# Two helices against GrpE: a residue-by-residue account

The target is GrpE from Pseudomonadota, and the binder is a small designed protein of two helices.

Target sequence: MTTEEHENQGSEQEPEELLEQESTAENEEGAIELDAAALNEALQQAKDQTLRTQAEMQNLRRRVDRDVENAHKFALEKFVGELLPVVDNLERALTAIASDDENLSAAQEGIELTLKSFLGVLEGHKVKQVEPTGEHFNPDFHQAISMVPNPDVAANTVMEVFQKGYTLNDRLVRPAMVVVSKGAE

Starting binder sequence: SVREDLEAAAKNNMKAIRDLEEALDRPREALRKIGPSPYREEMEEFIEELEEVLEEMEKNQETLEKLIRAL

Co-folded model of the target and the binder:
Amino acid sequence: MTTEEHENQGSEQEPEELLEQESTAENEEGAIELDAAALNEALQQAKDQTLRTQAEMQNLRRRVDRDVENAHKFALEKFVGELLPVVDNLERALTAIASDDENLSAAQEGIELTLKSFLGVLEGHKVKQVEPTGEHFNPDFHQAISMVPNPDVAANTVMEVFQKGYTLNDRLVRPAMVVVSKGAE
Amino acid sequence: SVREDLEAAAKNNMKAIRDLEEALDRPREALRKIGPSPYREEMEEFIEELEEVLEEMEKNQETLEKLIRAL
């Protein structure tokens, strides 16, 4: 039984080989078929490289954005931390100065204006004071330095702020140091 | 005393000025390496804002020193 296969010997090849066979003029024109296949492969490689380059550029962009943001945060956090002692010193000076001495009223006004300038700089960079006098004690933003019985103030209420706290972009930089009432004990 | 508190404020402000100027060295160096891009402009604006803060801190230093002399 022989040769039913002879009738099935069409030049059937896989789609890629069919393209090669369609361009089978062979002398230098094997180079033409090869050039078409090489050109299609080069096009596919260029497409793949473009996609890869685009992904690499997106990754680079994300990294640069993160580096810029981190540099901003670092400088801003250092700046805030260095100014808080200055504000604390000025607030202490105002507490110590007698406001009912007219000879000192110009000095008091000068200190107040200077304090406002520093607070204005801080507020311009989203720094907020935490001064919770009379508020409920909140351990997320306050640190109790002592708890004192006081029948005039409800339990867990801030009686006094020893040192003001600060936030930056709603994140705690320094807690308010407070005295908390125990109530009537 | 008021004088001692103002002297402490002036000392701490000078330290803050010096430390902020040092902290600006890294962003300034990065700016020199970045070619034209949106990130360059963003960094330039940030540096300029902090440099303006430095100027205000220096002005406040002069005011603090004048207040101390007046006491």

The structures and the effects on binding described here are all computed from models of the interface; none has been measured in an experiment.

## Helix 1 beside N89

The first round makes one replacement in the binder, A8I. The predicted outcome for binding is a decline, so the starting design remains the current lead. A8 sits early in helix 1, where its backbone hydrogen-bonds to the target's N89. In the variant that bond is gone, and the isoleucine side chain lies against N89 instead. A likely reason is size: a bulky, branched side chain takes up room where alanine lets the helix backbone come close.

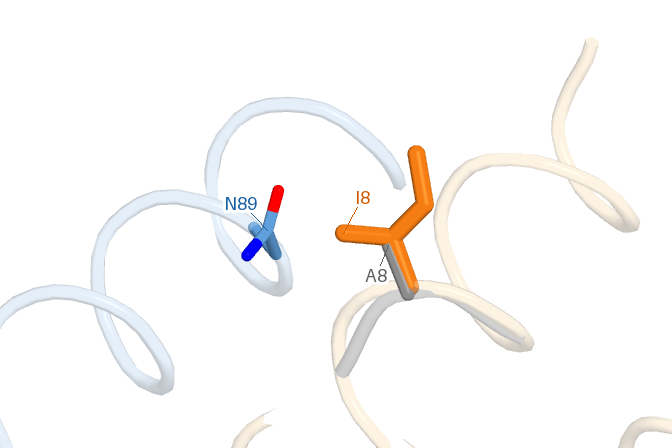
Close-up of A8I, with the old side chain in gray, the new one in orange and the target's N89 in blue. Here and below, any dashes link polar atoms that lie close in one sampled model; some don't hold up in repeat predictions, and the text doesn't count them.

## The far end of helix 1 and the middle of helix 2

The next variant carries P27H/E49S. Toward the target, it is predicted to be the stronger binder, and it becomes the current lead. P27, near the end of helix 1, has no steady contact with the target; as histidine, its side chain hydrogen-bonds to the backbone of the target's A71 and rests against that residue. Position 49, in helix 2, only grazes the target's H125 before and after. Nearby, N12 gains a hydrogen bond to N89 while A8 loses its own. The new contact at H27 may explain the gain, but the two replacements are not tested apart.

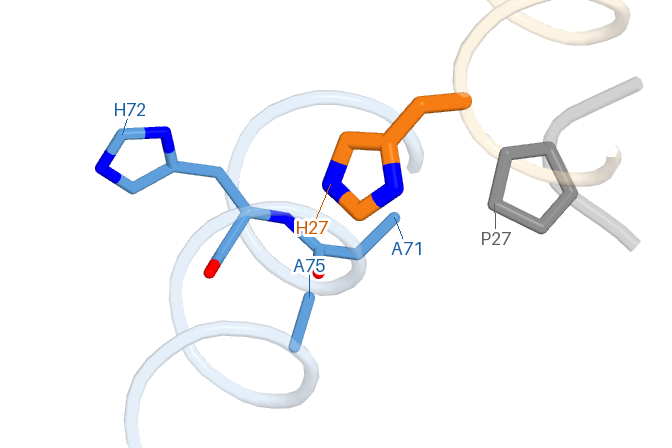
Close-up of P27H with the target's A71, H72 and A75.

## N13 and its neighbors on helix 1

N13A/L20E comes next, built on the current lead. Computed annotation: affinity-reducing, and the lead stands. Both positions are in helix 1. N13 lies against the target's F118, and the smaller alanine still reaches F118 and V86. L20 sits on the target's F79; glutamate keeps that contact but brings a negative charge close to the target's E82. Repulsion between the two acids is a plausible cause, though the pair was only tried together.

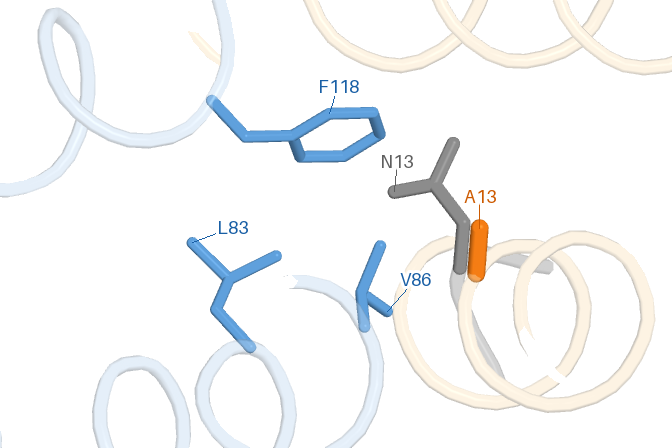
Close-up of N13A with the target's L83, V86 and F118.

A change is then made at both ends of the binder: N13G/L71F. The predicted outcome is a decline, and the lead is kept. Glycine at 13 gives up the contact with F118 and only grazes V86. L71, the last residue of the chain, has slight contact with L104 and A107; phenylalanine there settles against both and adds I97. So the added aromatic contact does not rescue the pair. The loss of side chain at 13 may be what costs it, but the round cannot separate the two.

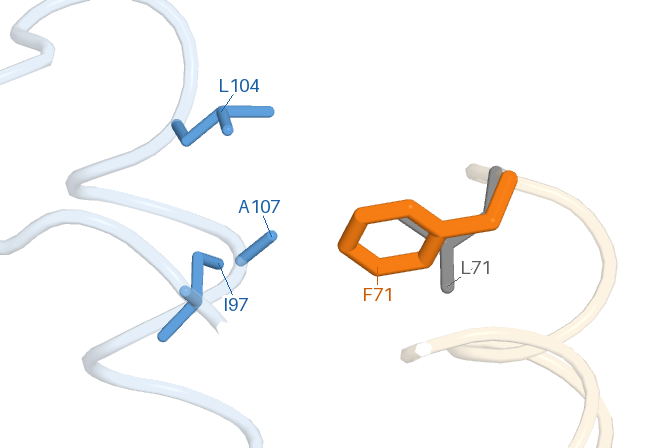
Close-up of L71F with the target's I97, L104 and A107, the old binder laid onto the new pose.

## Both ends of helix 2, and L6 opposite

The Y39K/L67F variant is built from the current lead. Toward the target, it is the weaker binder by prediction, and it is set aside. Y39, at the start of helix 2, rests against the target's D65, whereas lysine only grazes it despite its opposite charge. L67, near the end of the same helix, sits on G110 and I111; phenylalanine shifts to A107 and G110, leaving I111. The larger ring may fit less well there, but lysine's lost contact could matter as much.

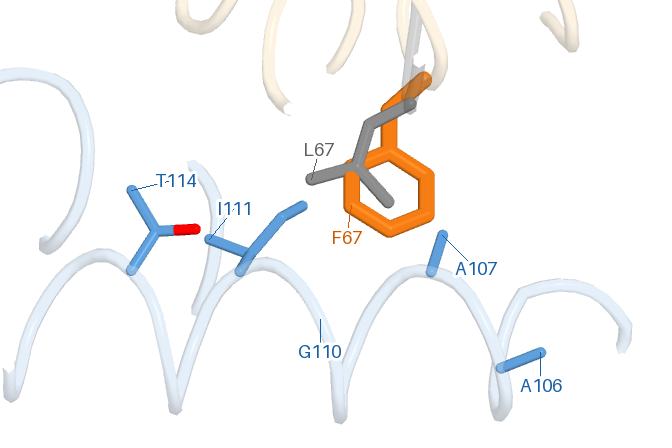
Close-up of L67F with the target's A106, A107, G110, I111 and T114.

A8T/M57N follows. Modelled annotation: strongly affinity-reducing, so the lead does not change. In the lead, A8 touches N89 lightly, and M57, in helix 2, has slight contact with the target's L83 and F118. The model finds no reliable placement for the variant, so its new contacts cannot be read. One reasonable inference is that polar asparagine suits the greasy surroundings of M57 poorly, but threonine at 8 may share the blame.

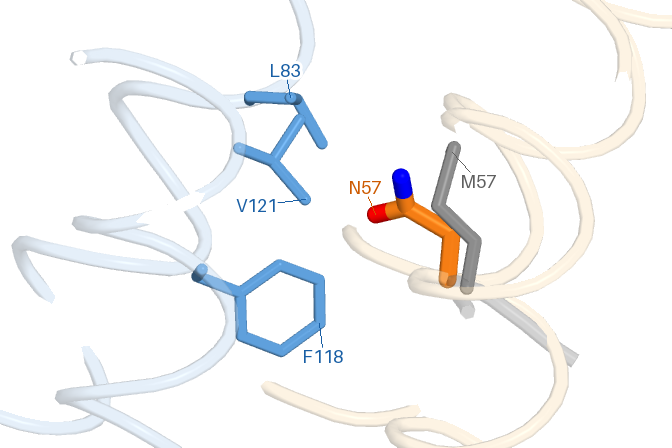
Close-up of M57N with the target's L83, F118 and V121, the variant laid onto the earlier design's pose.

The next change to the binder is L6F/L50Q. The outcome for binding is a predicted decline, and the lead carries on. L6, in helix 1, rests on the target's I111; phenylalanine keeps that contact and adds L90. L50, in helix 2, only grazes H125, while glutamine hydrogen-bonds to it. On paper both positions gain, so the listed contacts do not explain the result. The one local loss is N12's hydrogen bond to N89.

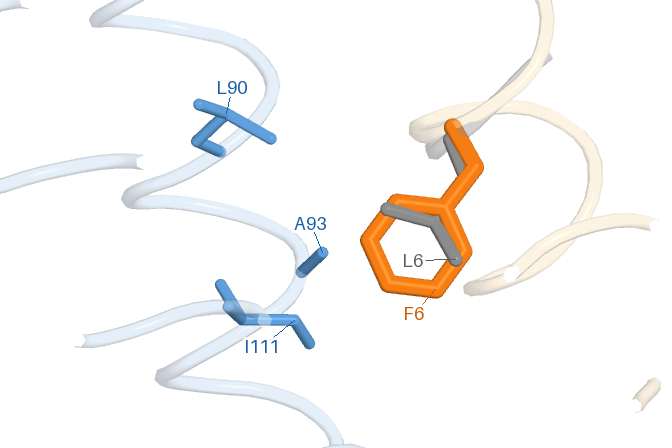
Close-up of L6F with the target's L90, A93 and I111.

The L6A/L67Y variant alters two leucines that both meet I111. It is predicted to be much the weaker binder, and the lead stays. L6 loses most of its side chain, while L67, which also touches G110, becomes a larger ring with a hydroxyl. No dependable pose emerges, so the new contacts are unknown. Losing greasy surface at 6 and crowding at 67 are both plausible causes, and this round cannot tell them apart.

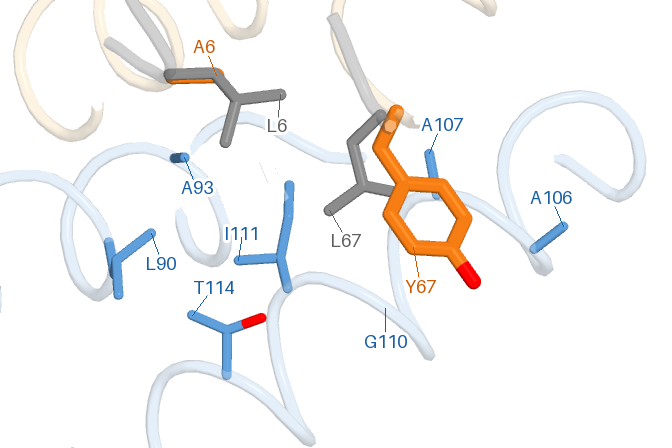
Close-up of L67Y and L6A with the target's L90, A93, A106, A107, G110, I111 and T114.

## N60 and Y39 on helix 2

Round by round, the current lead still has N60, and the replacement is now N60T. Computed annotation: affinity-reducing; the lead is unchanged. N60, in helix 2, hydrogen-bonds to the target's S117 and lies against T114 and F118. Threonine keeps only T114. Its shorter side chain probably cannot hold both the polar and the aromatic neighbor. N12 also loses its bond to N89, and since N60T is the only edit, these losses all follow from it.

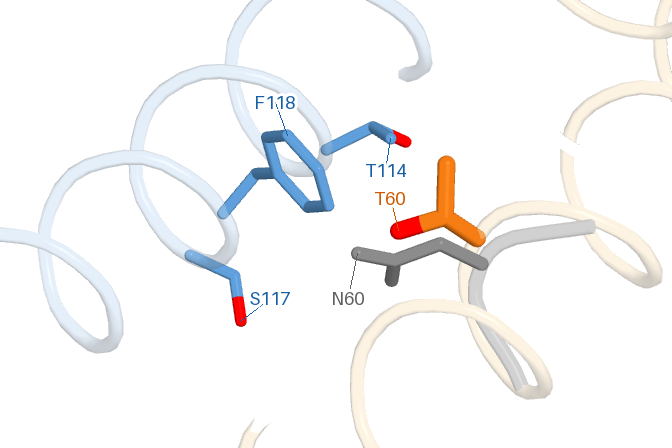
Close-up of N60T with the target's T114, S117 and F118.

A single change is made at the start of helix 2: Y39L. The predicted outcome is no real change, and the lead is retained. Leucine rests against D65 as tyrosine does. That suggests the aromatic ring and its hydroxyl are not essential here, provided a sizeable side chain keeps the contact. Near N89, A8 regains its backbone hydrogen bond while N12 loses its own, a trade that may roughly balance.

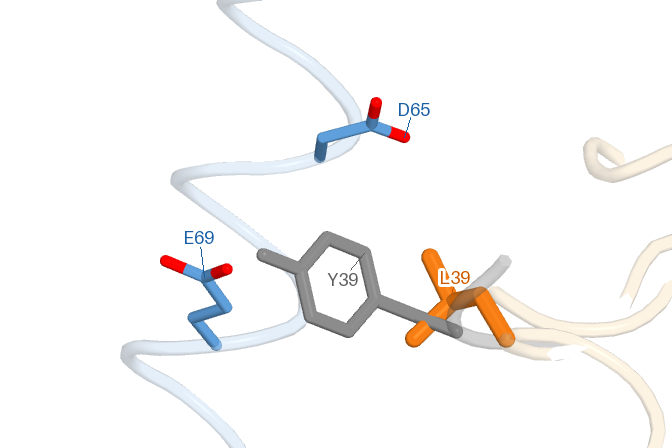
Close-up of Y39L with the target's D65 and E69.

The A8N/N60R variant is built from the lead. Toward the target, it is predicted to be far weaker, and it is not carried forward. At 8, the backbone hydrogen bond to N89 returns. At 60, arginine still bonds to S117 and touches F118, but it leaves T114. Around it, V53 loses V121 and E56 loses its hydrogen bond to S117. Keeping the S117 bond is evidently not enough; the long, charged side chain may disturb its neighbors, though asparagine at 8 could contribute.

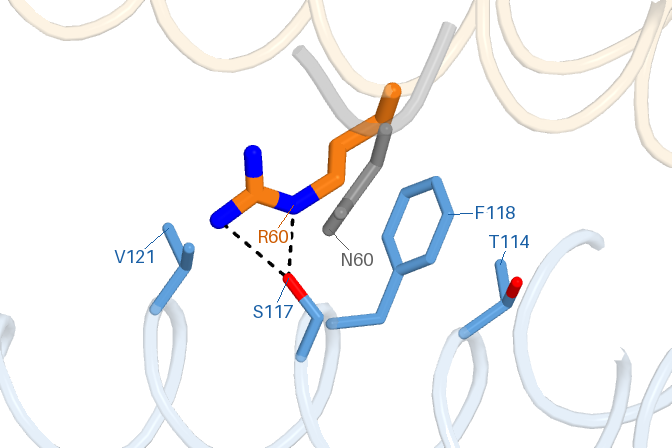
Close-up of N60R with the target's T114, S117, F118 and V121.

## From the middle of helix 2 to the end of the chain

L20E/F46Y is the next pair. Modelled annotation: strongly affinity-reducing, and the lead remains. L20 rests on F79 from helix 1, and F46 rests on H72 from helix 2. The variant has no trustworthy pose, so its contacts cannot be compared. Glutamate at 20 again puts a negative charge in the neighborhood of E82, which may be part of the trouble. What tyrosine's added hydroxyl does at 46 stays open.

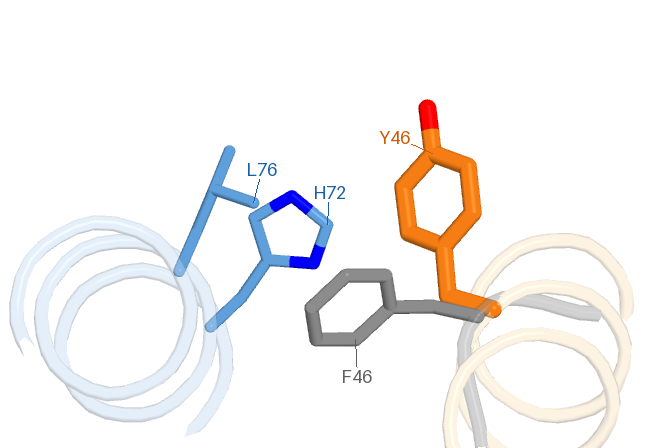
Close-up of F46Y with the target's H72 and L76, the variant laid onto the earlier design's pose.

At the end of the chain, the replacement is L71I. The outcome for binding is, by prediction, no change, and the lead is kept. Isoleucine has the same slight contact with L104 and A107 as leucine. The two side chains are similar in size and greasiness, and the position touches the target only lightly, so little is expected to shift.

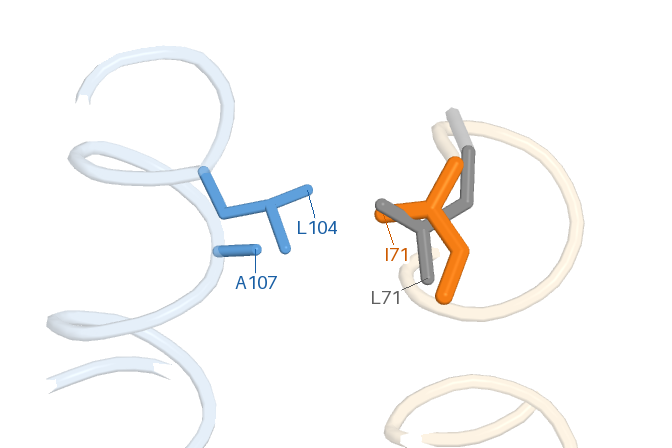
Close-up of L71I with the target's L104 and A107.

V53S is built from the same lead. Toward the target, it is predicted to be much the stronger binder, and it becomes the current lead. V53, in the middle of helix 2, lies against F79, V121 and H125. Serine keeps F79, gives up the contact with V121, and hydrogen-bonds to H125. A small polar side chain probably suits the histidine better than a greasy one. H27 also gains a hydrogen bond to H72 in this model.

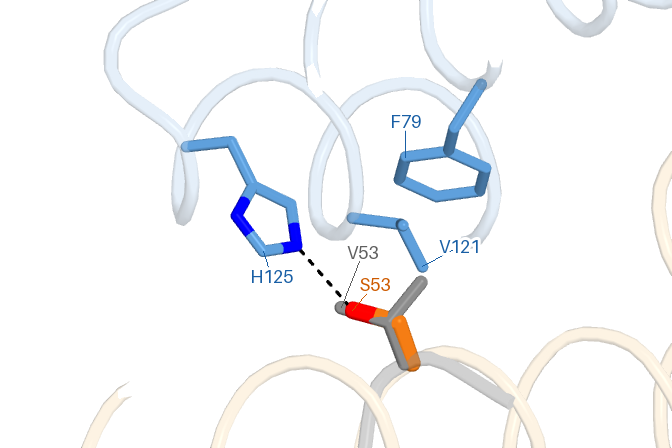
Close-up of V53S with the target's F79, V121 and H125.

## The loop between the helices, and the start of helix 1

The replacement S37H falls in the loop joining the helices. Computed annotation: affinity-neutral, and the lead holds. Serine has no steady contact with the target, and histidine only grazes D65. The hydrogen bond from H27 to H72 disappears, yet the prediction hardly moves. The new side chain probably sits too far out to matter much.

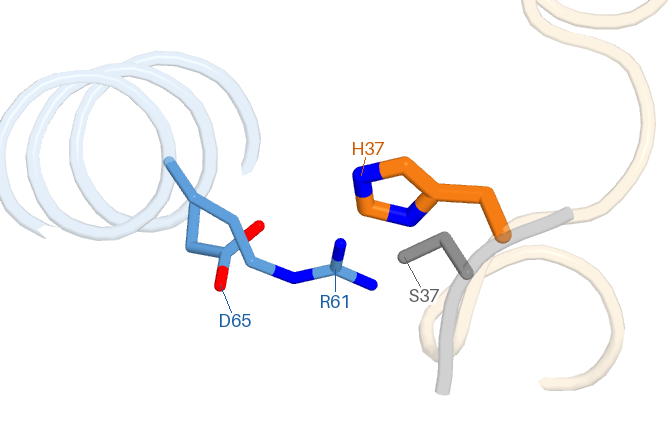
Close-up of S37H with the target's R61 and D65.

A change is made to two helix 1 positions: D5I/N12Q. The predicted outcome is no change, so the lead stays. D5 forms a salt bridge with the target's R92; isoleucine loses it but still lies against R92 and A93, and adds N89. N12 gives up its hydrogen bond to N89, while glutamine's side chain bonds to the backbone of E82 and rests against P85 and V86. Gains and losses may cancel, and a cost at one position could be hidden by a benefit at the other.

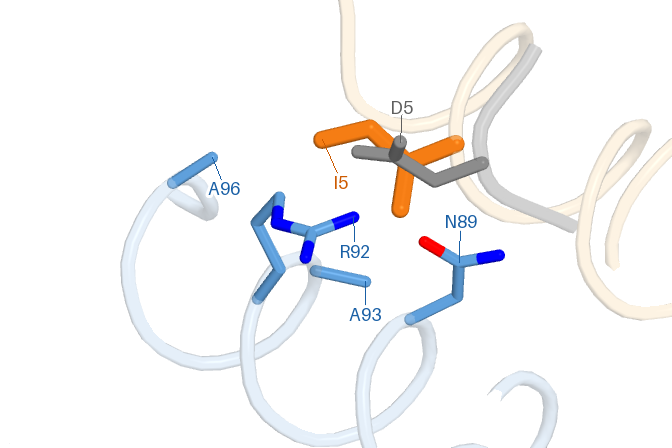
Close-up of D5I with the target's N89, R92, A93 and A96.

## Positions facing away from the target

The I34M variant changes the end of helix 1. Toward the target, it is predicted to be neither stronger nor weaker, and the lead is kept. Neither side chain has steady contact with GrpE, which fits the flat result. The hydrogen bond from H27 to H72 is lost here too, again without a predicted penalty.

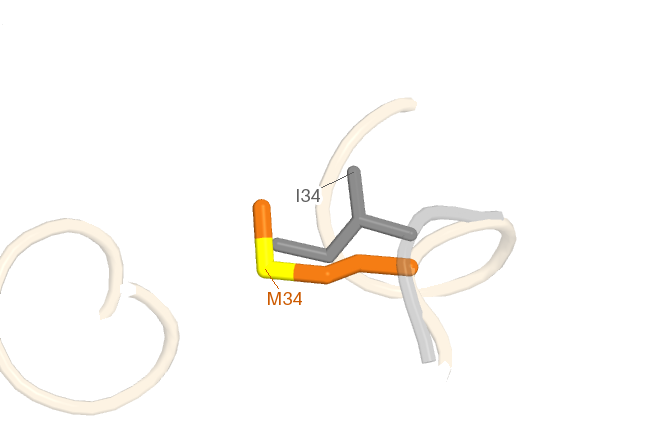
Close-up of I34M, the old binder laid onto the new pose, with no target residue near enough to be drawn.

E45R reverses a charge in helix 2. Modelled annotation: affinity-neutral, and the lead is unchanged. Neither glutamate nor arginine has steady contact with the target, so even a full charge swap appears to go unnoticed. M43 loses its contact with H72, with no visible effect on the prediction.

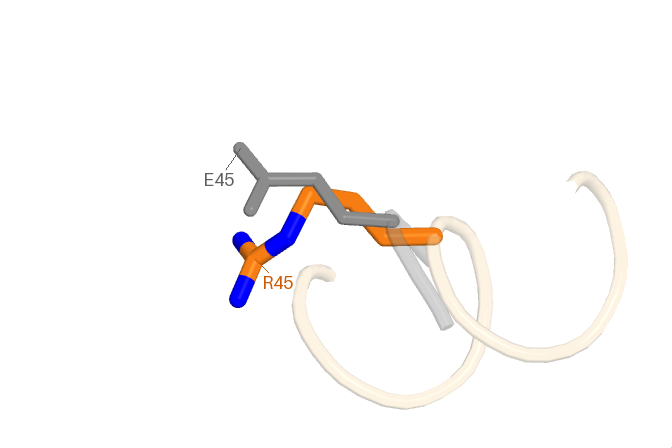
Close-up of E45R, with no target residue near enough to be drawn.

## The final interface

The best design overall is the V53S variant, which carries P27H, E49S and V53S. It is predicted to bind far better than the starting design.

Final binder sequence: SVREDLEAAAKNNMKAIRDLEEALDRHREALRKIGPSPYREEMEEFIESLEESLEEMEKNQETLEKLIRAL

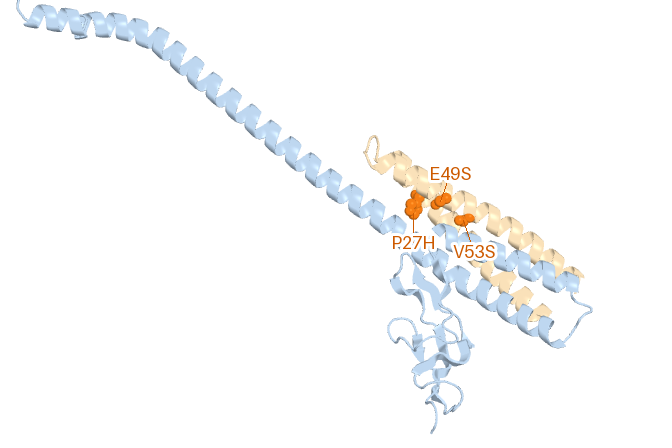
The whole final complex, with the target in pale blue, the binder in pale orange and the side chains that differ from the start as orange spheres.

## What GrpE wants from a binder

The predictions favor a binder whose two helices offer greasy side chains of the right size, with a few polar groups placed among them. Leucine is the best choice seen at 6 and 67, where both meet I111; larger rings and alanine come out worse there, though always in pairs. Leucine at 20, against F79, also looks worth keeping, since both pairs that place glutamate there, near E82, do worse.

The clearest polar lessons come from single replacements. Serine at 53, beside H125, is strongly favored over valine. Asparagine at 60 is favored over threonine, and it can meet S117, T114 and F118 together; arginine also does badly, but only alongside another change. Histidine at 27 is promising, though it arrives with E49S, and its bond to H72 seems dispensable.

Near N89, the predictions favor alanine at 8: isoleucine is worse alone, and threonine and asparagine appear only in losing pairs. Asparagine at 13 is best left in place, with the same doubt about pairs. Position 39 accepts tyrosine or leucine, while lysine is doubtful. Positions 34, 37, 45 and 71 tolerate the single changes tried, so they offer freedom but little predicted gain. What to avoid, above all, is bulk beside N89, an acid near E82, and any trade that gives up the contacts of N60.